How does an antibody hold a surface where greasy side chains sit right beside charged ones? That was the problem posed by a PIN domain-containing protein from Cyanophyceae. Its largely helical site mixed phenylalanines and leucines with glutamates, arginines and lysines, and covering the oily groups risks cutting the charged ones off from water.

Here is the target: MRRVFADTGYWVALLNPKDELHQKARDISKQMDSLYIFTSEMVLAEVLNDFSKRGAFFRQAAIELIESLYNHPNVTVIQQPDYRVWVKQP

And here is the starting antibody Fv: VH: EVQLVESGGGLVQPGKSLKLSCEASGFTFSHFDMHWVRQAPGRGLESVAYIDNGGRSIKYADAVKGRFTVSRDNAKNLLFLQMNILKSEDTAMYYCARFLIFSSYWGQGTMVTVSS VL: DIQMTQSPSSLPASLGDRVTINCQASQDIDDLLNWYQQKPGKAPKLLIYYADNLADGVPSRFSGSGSGRDSSFTISSLESEDIGSYYCQQLYALPVTFGPGTKLEIK

Co-folded model of the target and the binder:
Amino acid sequence: MRRVFADTGYWVALLNPKDELHQKARDISKQMDSLYIFTSEMVLAEVLNDFSKRGAFFRQAAIELIESLYNHPNVTVIQQPDYRVWVKQP
Amino acid sequence: EVQLVESGGGLVQPGKSLKLSCEASGFTFSHFDMHWVRQAPGRGLESVAYIDNGGRSIKYADAVKGRFTVSRDNAKNLLFLQMNILKSEDTAMYYCARFLIFSSYWGQGTMVTVSS
Amino acid sequence: DIQMTQSPSSLPASLGDRVTINCQASQDIDDLLNWYQQKPGKAPKLLIYYADNLADGVPSRFSGSGSGRDSSFTISSLESEDIGSYYCQQLYALPVTFGPGTKLEIK
């Protein structure tokens, strides 16, 4: 199975029907069961922030996508360490 | 998987009240806006009520304003529709629904019949 | 509330026909319009989103077009499984509203 990293641009294209690459992103997403997909918490936070500015229907679409990614067996969301849990911060 | 299950329908007399419930599962209910939609027998779909994820923004169809109240309990994953002063025109299948741009989820519906 | 209309209300058609259903909004709704198919006794199924985008798993014979106040839905070659009722839905303003529906029947 191929391993790919999905960045903010991919998720934005998938969620925005007016994006120039929307159809390409949809075609790629139909292959998710045949791919190992990596993304990051920072990427997903950027996506949610962007789509929250576009109204309730787009915000909720972003939330649904993000929840599905955390539950998908072929998707790994790379986590940034929270140093405040392990060490004091200034 | 997303599941929405309505309950509380039945036969009631005009002028009486009925409370519908919708139990949500398979998603984080408190993150999503919810809708009630009804369909009279042999008729089309009609939005009844909208409630945002926090219960702060609520909208009603003109035909039910002042008679129906939508609410939610995010801790129990429940959506409610309190229907007061029921009329024969309110006879319909009532669906709870979650609408997004590129997806929609509907319950199976609960039938409300308002008849003398 | 945004008022939605559809035409025709009933559409008898033959297998293989190209059928078109029109939807009009009482105001500009941009491209925020979805199309649904409903079979008897079933919840509606999303076919077209955002005016002209095909939902996943929906056959390519279905299409949508339009923006602003006027939208249309087309089946390029009618199949027997396409019998049912069709609704447009606006998502521009709350509450969301539906067209009155079009009943598609085989002649």
């Amino acid at each position: 199975m191929r391993r790919v990293f999905a960045d903010t641009g991919y998720w934005v294209a998938l969620l925005n029907p007016k994006d120039e690459l929307h159809q390409k992103a949809r075609d790629i997403s139909k292959q998710m069961d045949s791919l190992y997909i990596f993304t990051s918490e920072m990427v997903l936070a950027e996506v949610l922030n962007d789509f929250s500015k576009r109204g309730a229907f787009f915000r909720q679409a972003a939330i649904e996508l993000i929840e599905s990614l955390y539950n998908h067996p072929n998707v790994t969301v790379i986590q940034q360490p929270d140093y405040r849990v392990w060490v004091k911060q200034p | 998987e997303v599941q929405l299950v309505e309950s509380g329908g039945g036969l009631v007399q005009p002028g009486k009240s009925l409370k519908l419930s919708c139990e949500a599962s398979g998603f984080t209910f408190s993150h999503f806006d919810m809708h009630w939609v009804r369909q009279a027998p042999g008729r089309g779909l009609e939005s009844v009520a909208y409630i945002d994820n926090g219960g702060r923004s609520i909208k009603y169809a003109d035909a039910v304003k002042g008679r129906f109240t939508v609410s939610r309990d995010n801790a129990k994953n429940l959506l409610f529709l309190q229907m007061n002063i029921l009329k024969s025109e309110d006879t319909a299948m009532y669906y709870c629904a979650r609408f997004l741009i590129f997806s929609s989820y509907w319950g199976q519906g609960t039938m409300v019949t308002v008849s003398s | 509330d945004i008022q939605m209309t559809q035409s025709p209300s009933s559409l008898p058609a033959s297998l293989g026909d190209r059928v078109t259903i029109n939807c009009q909004a009482s105001q500009d709704i941009d491209d925020l319009l979805n199309w649904y198919q409903q079979k008897p006794g079933k919840a509606p199924k999303l076919l077209i989103y955002y005016a002209d985008n095909l939902a996943d798993g929906v056959p390519s014979r279905f299409s949508g077009s339009g923006s602003g106040r006027d939208s249309s839905f087309t089946i390029s070659s009618l199949e027997s499984e396409d019998i049912g009722s069709y609704y447009c839905q606006q998502l521009y303003a709350l509450p969301v509203t539906f067209g009155p529906g079009t009943k598609l029947e085989i002649k």

Every structure and every shift in binding that follows came from computational prediction, with nothing measured. Residues are numbered sequentially along each chain, not by an antibody scheme. Each candidate was built on, and compared with, the best design so far, which I'll call the incumbent.

## Heavy-chain Ser103

Predicted binding under the change of heavy-chain Ser103 to Gly was preserved. This CDR-H3 serine had hydrogen-bonded to target Glu64, whereas glycine made no lasting contact, so that bond seemed dispensable. With nothing gained, the starting design remained the incumbent.

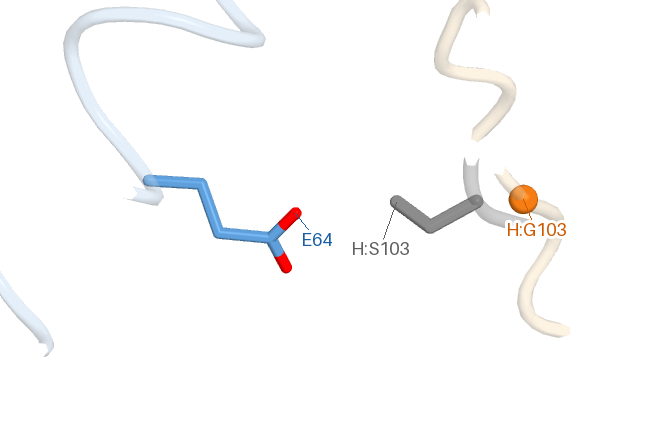
Heavy-chain Ser103 to Gly beside target Glu64, with the old side chain gray, the new residue orange and the target blue. The close-ups each come from a single predicted structure, whose polar contacts are dashed; the text goes by what most predictions agree on, which may be fewer bonds.

## Heavy-chain Phe102 and light-chain Leu54

The binder was altered by heavy-chain Phe102 to Val and light-chain Leu54 to Arg. Its predicted grip was thereby loosened. The phenylalanine had rested against target Leu15 and Ala61, and the leucine's backbone had bonded to target Arg26. The candidate could not be placed reliably, so lost packing and repulsion between arginines were only possible explanations.

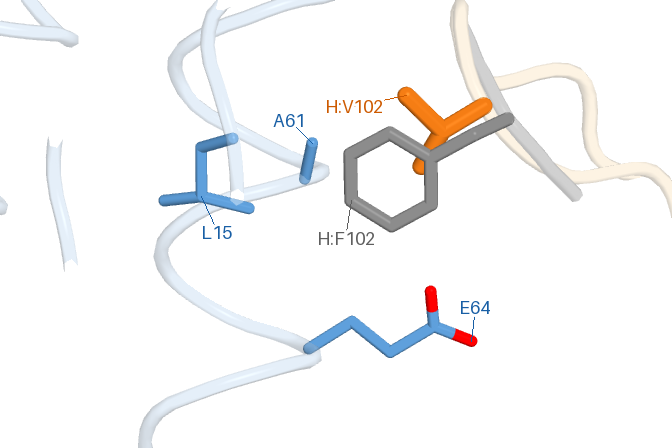
Heavy-chain Phe102 to Val, with target Leu15, Ala61 and Glu64.

## Light-chain Pro95

What light-chain Pro95 to Leu did, basically, was boost predicted binding, giving us a new incumbent. Neither residue made steady contact from this CDR-L3 position. Meanwhile, heavy-chain Ser103 lost its bond to target Glu64, and light-chain Leu94 eased off target Phe57. The contacts did not explain the gain.

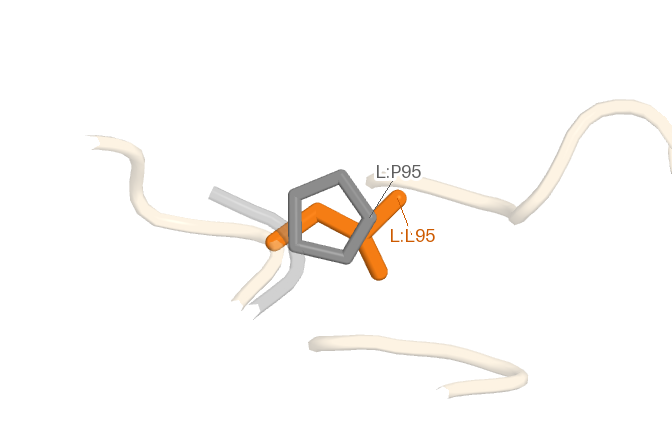
Light-chain Pro95 to Leu, with no target residue near enough to draw.

## Heavy-chain Phe32 and Asn53, light-chain Ala55

Modelled binding was impaired under heavy-chain Phe32 to Tyr, heavy-chain Asn53 to Leu and light-chain Ala55 to Glu. Tyrosine kept the ring's contacts with target Gln60, Ile63 and Glu64, adding hydrogen bonds to Glu67 and the Glu64 backbone. The other two positions stayed out of contact, leaving the loss unexplained.

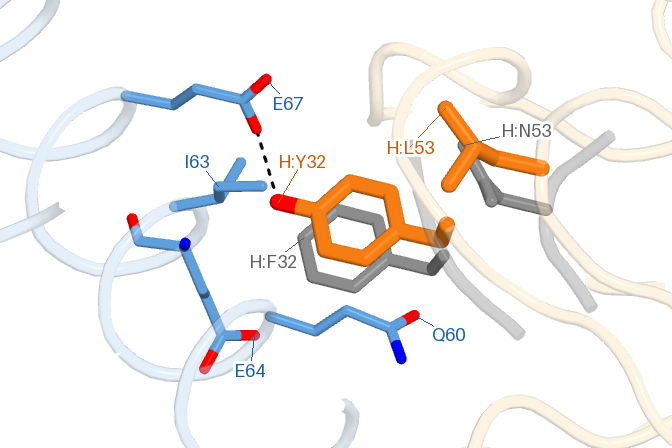
Heavy-chain Phe32 to Tyr and Asn53 to Leu, with target Gln60, Ile63, Glu64 and Glu67.

## Heavy-chain Asp33 and light-chain Leu94

Next came heavy-chain Asp33 to Met with light-chain Leu94 to Phe, and the computed grip loosened greatly. Methionine lay against target Ala56, Phe57 and Gln60, and phenylalanine against Ala56, but aspartate's side-chain hydrogen bond to Gln60 was gone. Perhaps extra oily contact could not replace that polar fit.

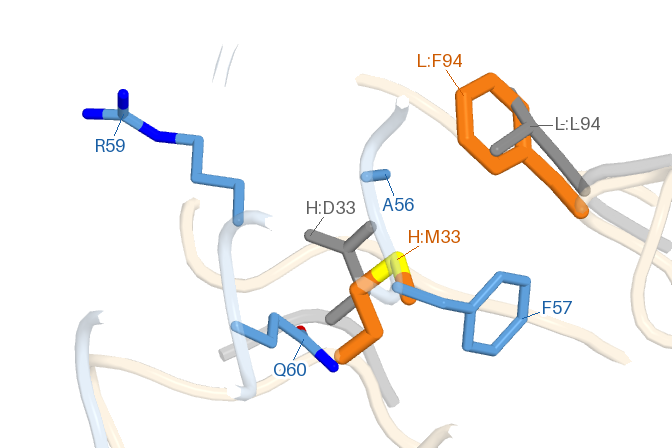
Heavy-chain Asp33 to Met and light-chain Leu94 to Phe, with target Ala56, Phe57, Arg59 and Gln60.

## Heavy-chain Asp33 alone

What heavy-chain Asp33 to Ala did was sharply reduce predicted binding. Aspartate had held target Gln60 through both backbone and side chain. With alanine the antibody shifted, and that backbone bonded to target Glu64 instead, while heavy-chain Phe32 left Gln60 and Glu64. This suggested that the aspartate helped align CDR-H1 along the target helix.

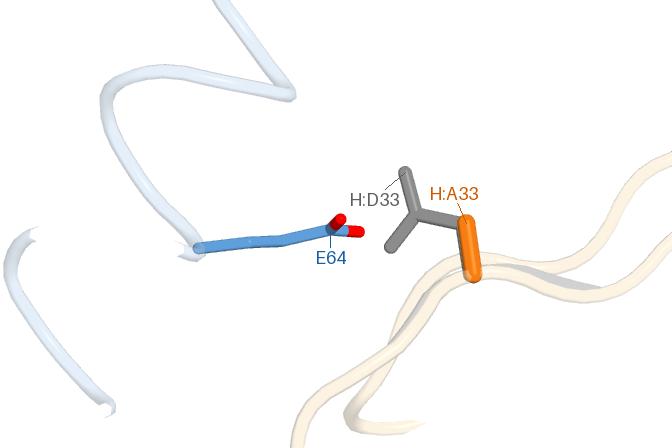
Heavy-chain Asp33 to Ala near target Glu64, with the old binder laid onto the new pose.

## Light-chain Ala93

Under light-chain Ala93 to Pro, expected binding was impaired. Alanine had only grazed target Phe57, and proline made no stable contact. So small a loss explained little, though proline's rigid backbone may have suited CDR-L3 poorly.

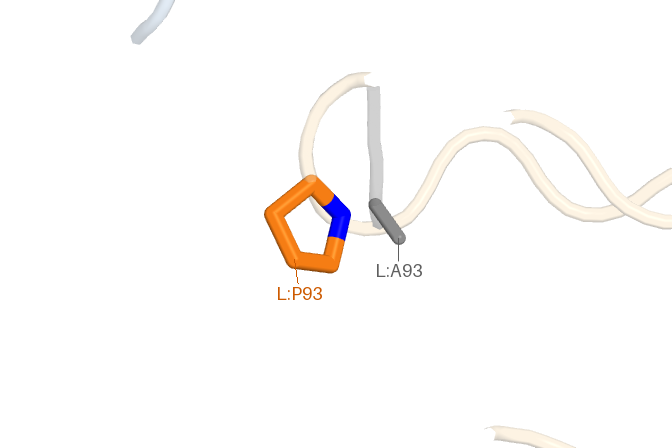
Light-chain Ala93 to Pro, with no target residue within drawing range.

## Light-chain Val96

The binder was altered by light-chain Val96 to Thr, and its modelled grip stayed about as it was. Threonine, similar in shape but more polar, only brushed target Phe57, where valine had packed. Heavy-chain Phe99 now met that ring, possibly compensating. The incumbent kept valine.

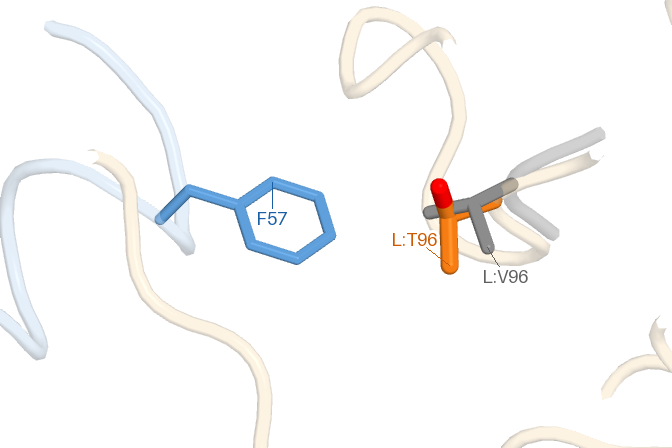
Light-chain Val96 to Thr beside target Phe57.

## Heavy-chain Thr28, Asp33 and Ile101

What the heavy-chain changes Thr28 to Leu, Asp33 to Arg and Ile101 to Thr did was cut predicted binding severely. The original residues had, respectively, skimmed target Glu67, bonded to Gln60, and covered Phe57 and Phe58. No trustworthy pose emerged. A positive charge near target Arg59 and a polar group against the rings were both plausible liabilities.

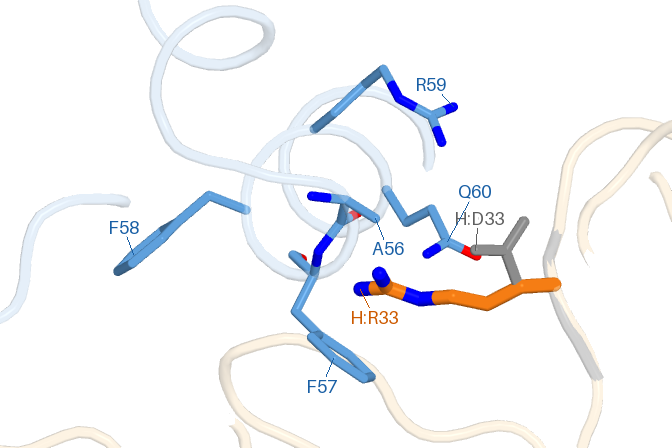
Heavy-chain Asp33 to Arg, laid onto the earlier pose, with target Ala56 through Gln60.

## Heavy-chain Ile101 and light-chain Tyr50

Computed binding was impaired under heavy-chain Ile101 to Met and light-chain Tyr50 to Arg. Methionine still covered target Phe57 and Phe58. Arginine kept tyrosine's contacts with target Lys18 and Phe58 and bonded to Asn16, but gave up Pro17 and approached the target's Arg54. Light-chain Tyr49 also lost its bond to target His22. Repulsion and lost contacts may have outweighed the additions.

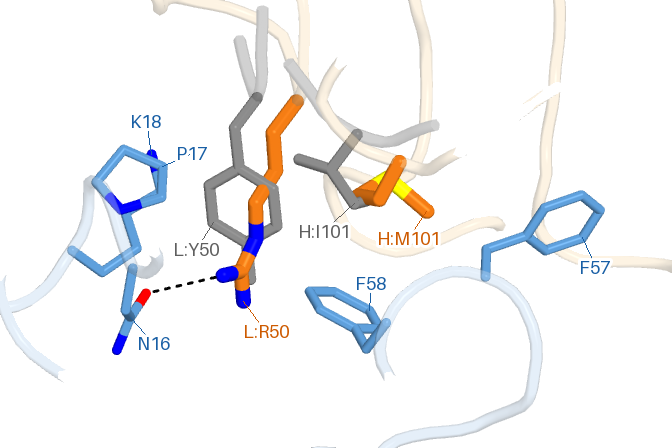
Light-chain Tyr50 to Arg and heavy-chain Ile101 to Met, with target Asn16, Pro17, Lys18, Phe57 and Phe58.

## Heavy-chain Asp33 and light-chain Tyr50

This candidate carried heavy-chain Asp33 to Leu and light-chain Tyr50 to Val. Its predicted grip was far looser. Leucine touched target Gln60 without hydrogen-bonding to it, and the antibody shifted, with this backbone bonding to target Glu64, as with alanine. The small valine reached only target Pro17, losing Lys18 and Phe58. Either change could have contributed.

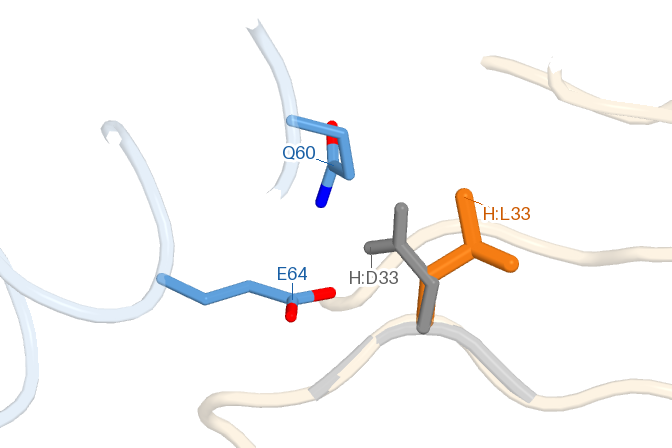
Heavy-chain Asp33 to Leu near target Gln60 and Glu64, with the old binder laid onto the new pose.

## Heavy-chain Leu100 and Phe102

What heavy-chain Leu100 to Asn and Phe102 to Leu did together was boost modelled binding, and both joined light-chain Leu95 in the incumbent. At position 100, leucine had leaned on target Gln60 and Glu64. Asparagine nestled against Gln60 and Ala61 and hydrogen-bonded to Glu64, plausibly better company for a carboxylate. At 102, leucine preserved the packing on target Leu15 and Ala61.

Nearby, heavy-chain Thr28 and Phe32 gained contacts with target Glu67, and heavy-chain Phe99 with target Phe57. Heavy-chain Asp33 lost its side-chain bond to target Gln60, so that bond alone probably did not account for aspartate's importance.

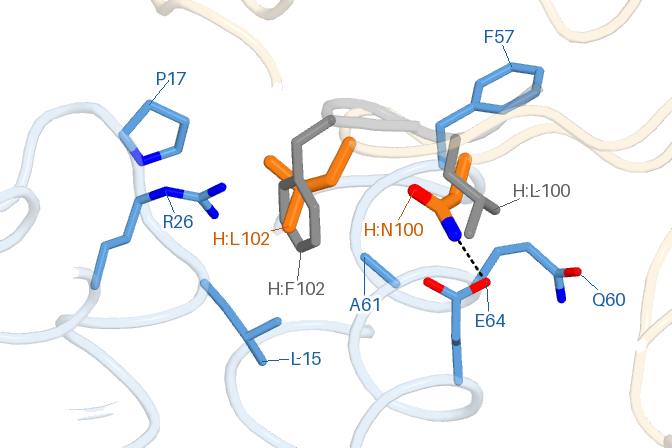
Heavy-chain Leu100 to Asn and Phe102 to Leu, with target residues including Leu15, Gln60, Ala61 and Glu64.

## Heavy-chain Phe32 and Tyr105, light-chain Leu91

Expected binding was preserved under heavy-chain Phe32 to Tyr, heavy-chain Tyr105 to His and light-chain Leu91 to His. The new tyrosine added a hydrogen bond to target Glu67, the heavy-chain histidine kept one to target Glu64, and the light-chain histidine still met target Phe57. Each seemed to do roughly its predecessor's job, and the incumbent stood.

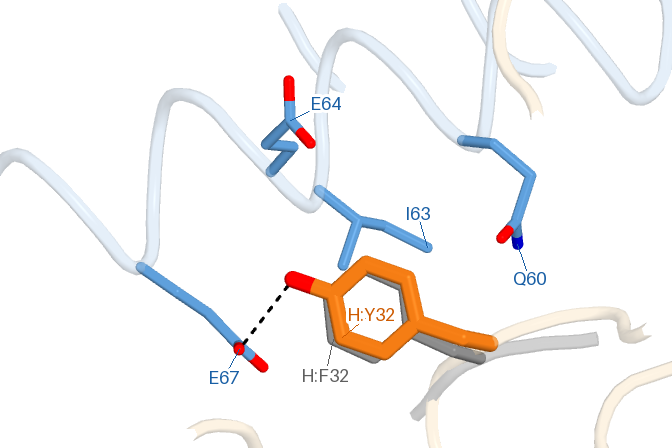
Heavy-chain Phe32 to Tyr, with target Gln60, Ile63, Glu64 and Glu67.

## Heavy-chain Asp33 and Tyr105, light-chain Asn53

The binder was altered by heavy-chain Asp33 to Glu, heavy-chain Tyr105 to Ser and light-chain Asn53 to Asp. Its computed grip was thereby greatly loosened. Glutamate kept aspartate's charge and its contacts with target Gln60, while serine lost tyrosine's bond and packing with target Glu64. The light-chain position still just skimmed target Pro17 and His22. Glutamate's extra length or the missing ring might have been responsible.

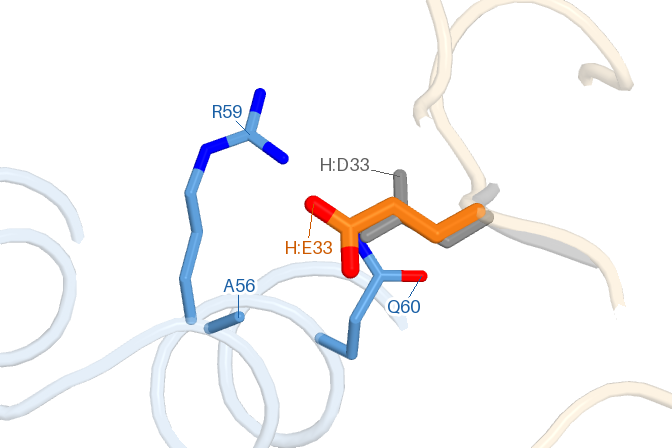
Heavy-chain Asp33 to Glu, with target Ala56, Arg59 and Gln60.

## Light-chain Leu94

What light-chain Leu94 to Thr did, basically, was leave predicted binding as it was. Both residues only grazed target Ala56 and Phe57, so little seemed at stake. A salt bridge appeared between light-chain Asp56 and target Lys30, but the candidate was not adopted.

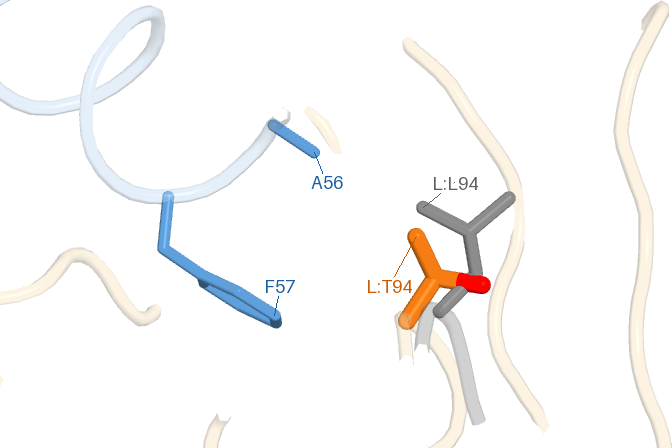
Light-chain Leu94 to Thr, with target Ala56 and Phe57.

## Heavy-chain His31, light-chain Leu32 and Leu94

Modelled binding was improved under heavy-chain His31 to Arg with light-chain Leu32 to Ser and Leu94 to Thr, and all three entered the incumbent. Histidine's bond to target Glu67 gave way to arginine's glancing contacts with Gln60, Ile63 and Glu67. Serine lost leucine's packing on target Phe58, and threonine, neutral by itself, stayed peripheral. These contacts did not account for the gain, and no single change could claim it.

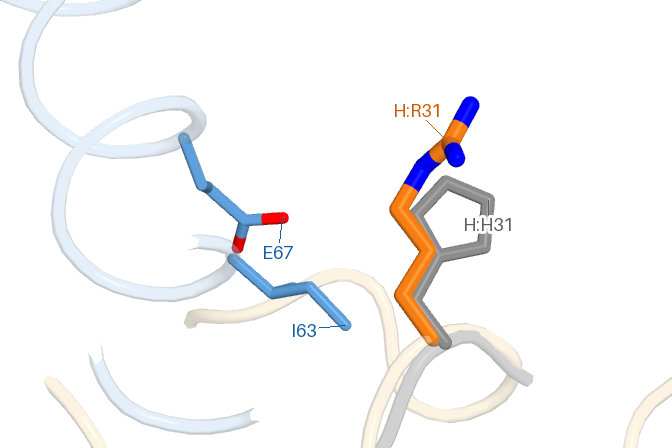
Heavy-chain His31 to Arg, with target Ile63 and Glu67.

## Heavy-chain Asn100

The binder was altered by heavy-chain Asn100 to Leu, restoring the original residue. Its predicted grip loosened, so asparagine stayed. The hydrogen bond to target Glu64 and the contact with Ala61 vanished, as did the contacts that heavy-chain Thr28, Phe32 and Phe99 had gained earlier. This isolated a contribution from asparagine, probably through both its own bond and the seating of its neighbours.

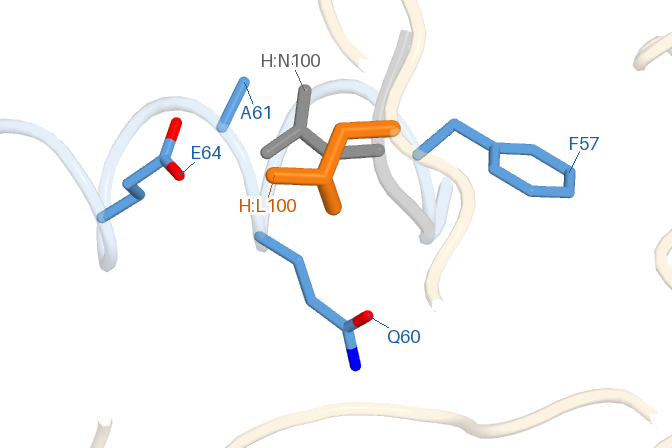
Heavy-chain Asn100 to Leu, with target Phe57, Gln60, Ala61 and Glu64.

## What the target wanted

The best design carried heavy-chain Arg31, Asn100 and Leu102 with light-chain Ser32, Thr94 and Leu95, and was predicted to bind far better than the start, through a confidently modelled interface.

Here is its sequence: VH: EVQLVESGGGLVQPGKSLKLSCEASGFTFSRFDMHWVRQAPGRGLESVAYIDNGGRSIKYADAVKGRFTVSRDNAKNLLFLQMNILKSEDTAMYYCARFNILSSYWGQGTMVTVSS VL: DIQMTQSPSSLPASLGDRVTINCQASQDIDDSLNWYQQKPGKAPKLLIYYADNLADGVPSRFSGSGSGRDSSFTISSLESEDIGSYYCQQLYATLVTFGPGTKLEIK

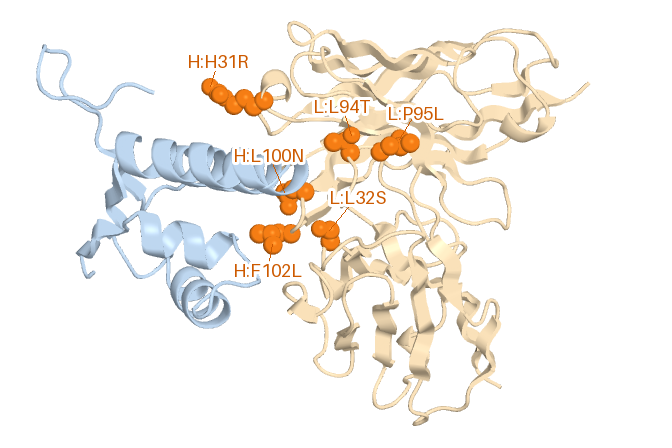
The whole final complex, with the target pale blue, the binder pale orange and the side chains that differ from the start as orange spheres.

The predictions favored, most clearly, aspartate at heavy-chain 33, which in the final model formed a salt bridge with target Arg59 and bonded to Gln60. Every candidate replacing it fared far worse, although only alanine was tried alone. Around target Glu64 they favored hydrogen-bond donors, notably heavy-chain Asn100, alongside heavy-chain Arg98 and Tyr105, with an aromatic ring at heavy-chain 32.

For target Phe57 and Phe58, the favored cover was largely nonpolar: heavy-chain Phe99 and Ile101, and light-chain Tyr50, Leu91 and Val96, the last two tolerating some polarity. Heavy-chain Leu102 covered target Leu15 and Ala61, while light-chain Asp31 and Asp56 answered target Lys18 and Arg26.

The predictions argued against proline at light-chain 93 and, less certainly because other changes came along, against replacing light-chain Tyr50 or shrinking heavy-chain 102 to valine or 105 to serine. Extra contacts alone were no promise of better predicted binding, and one gain came from a residue that made no steady contact at all.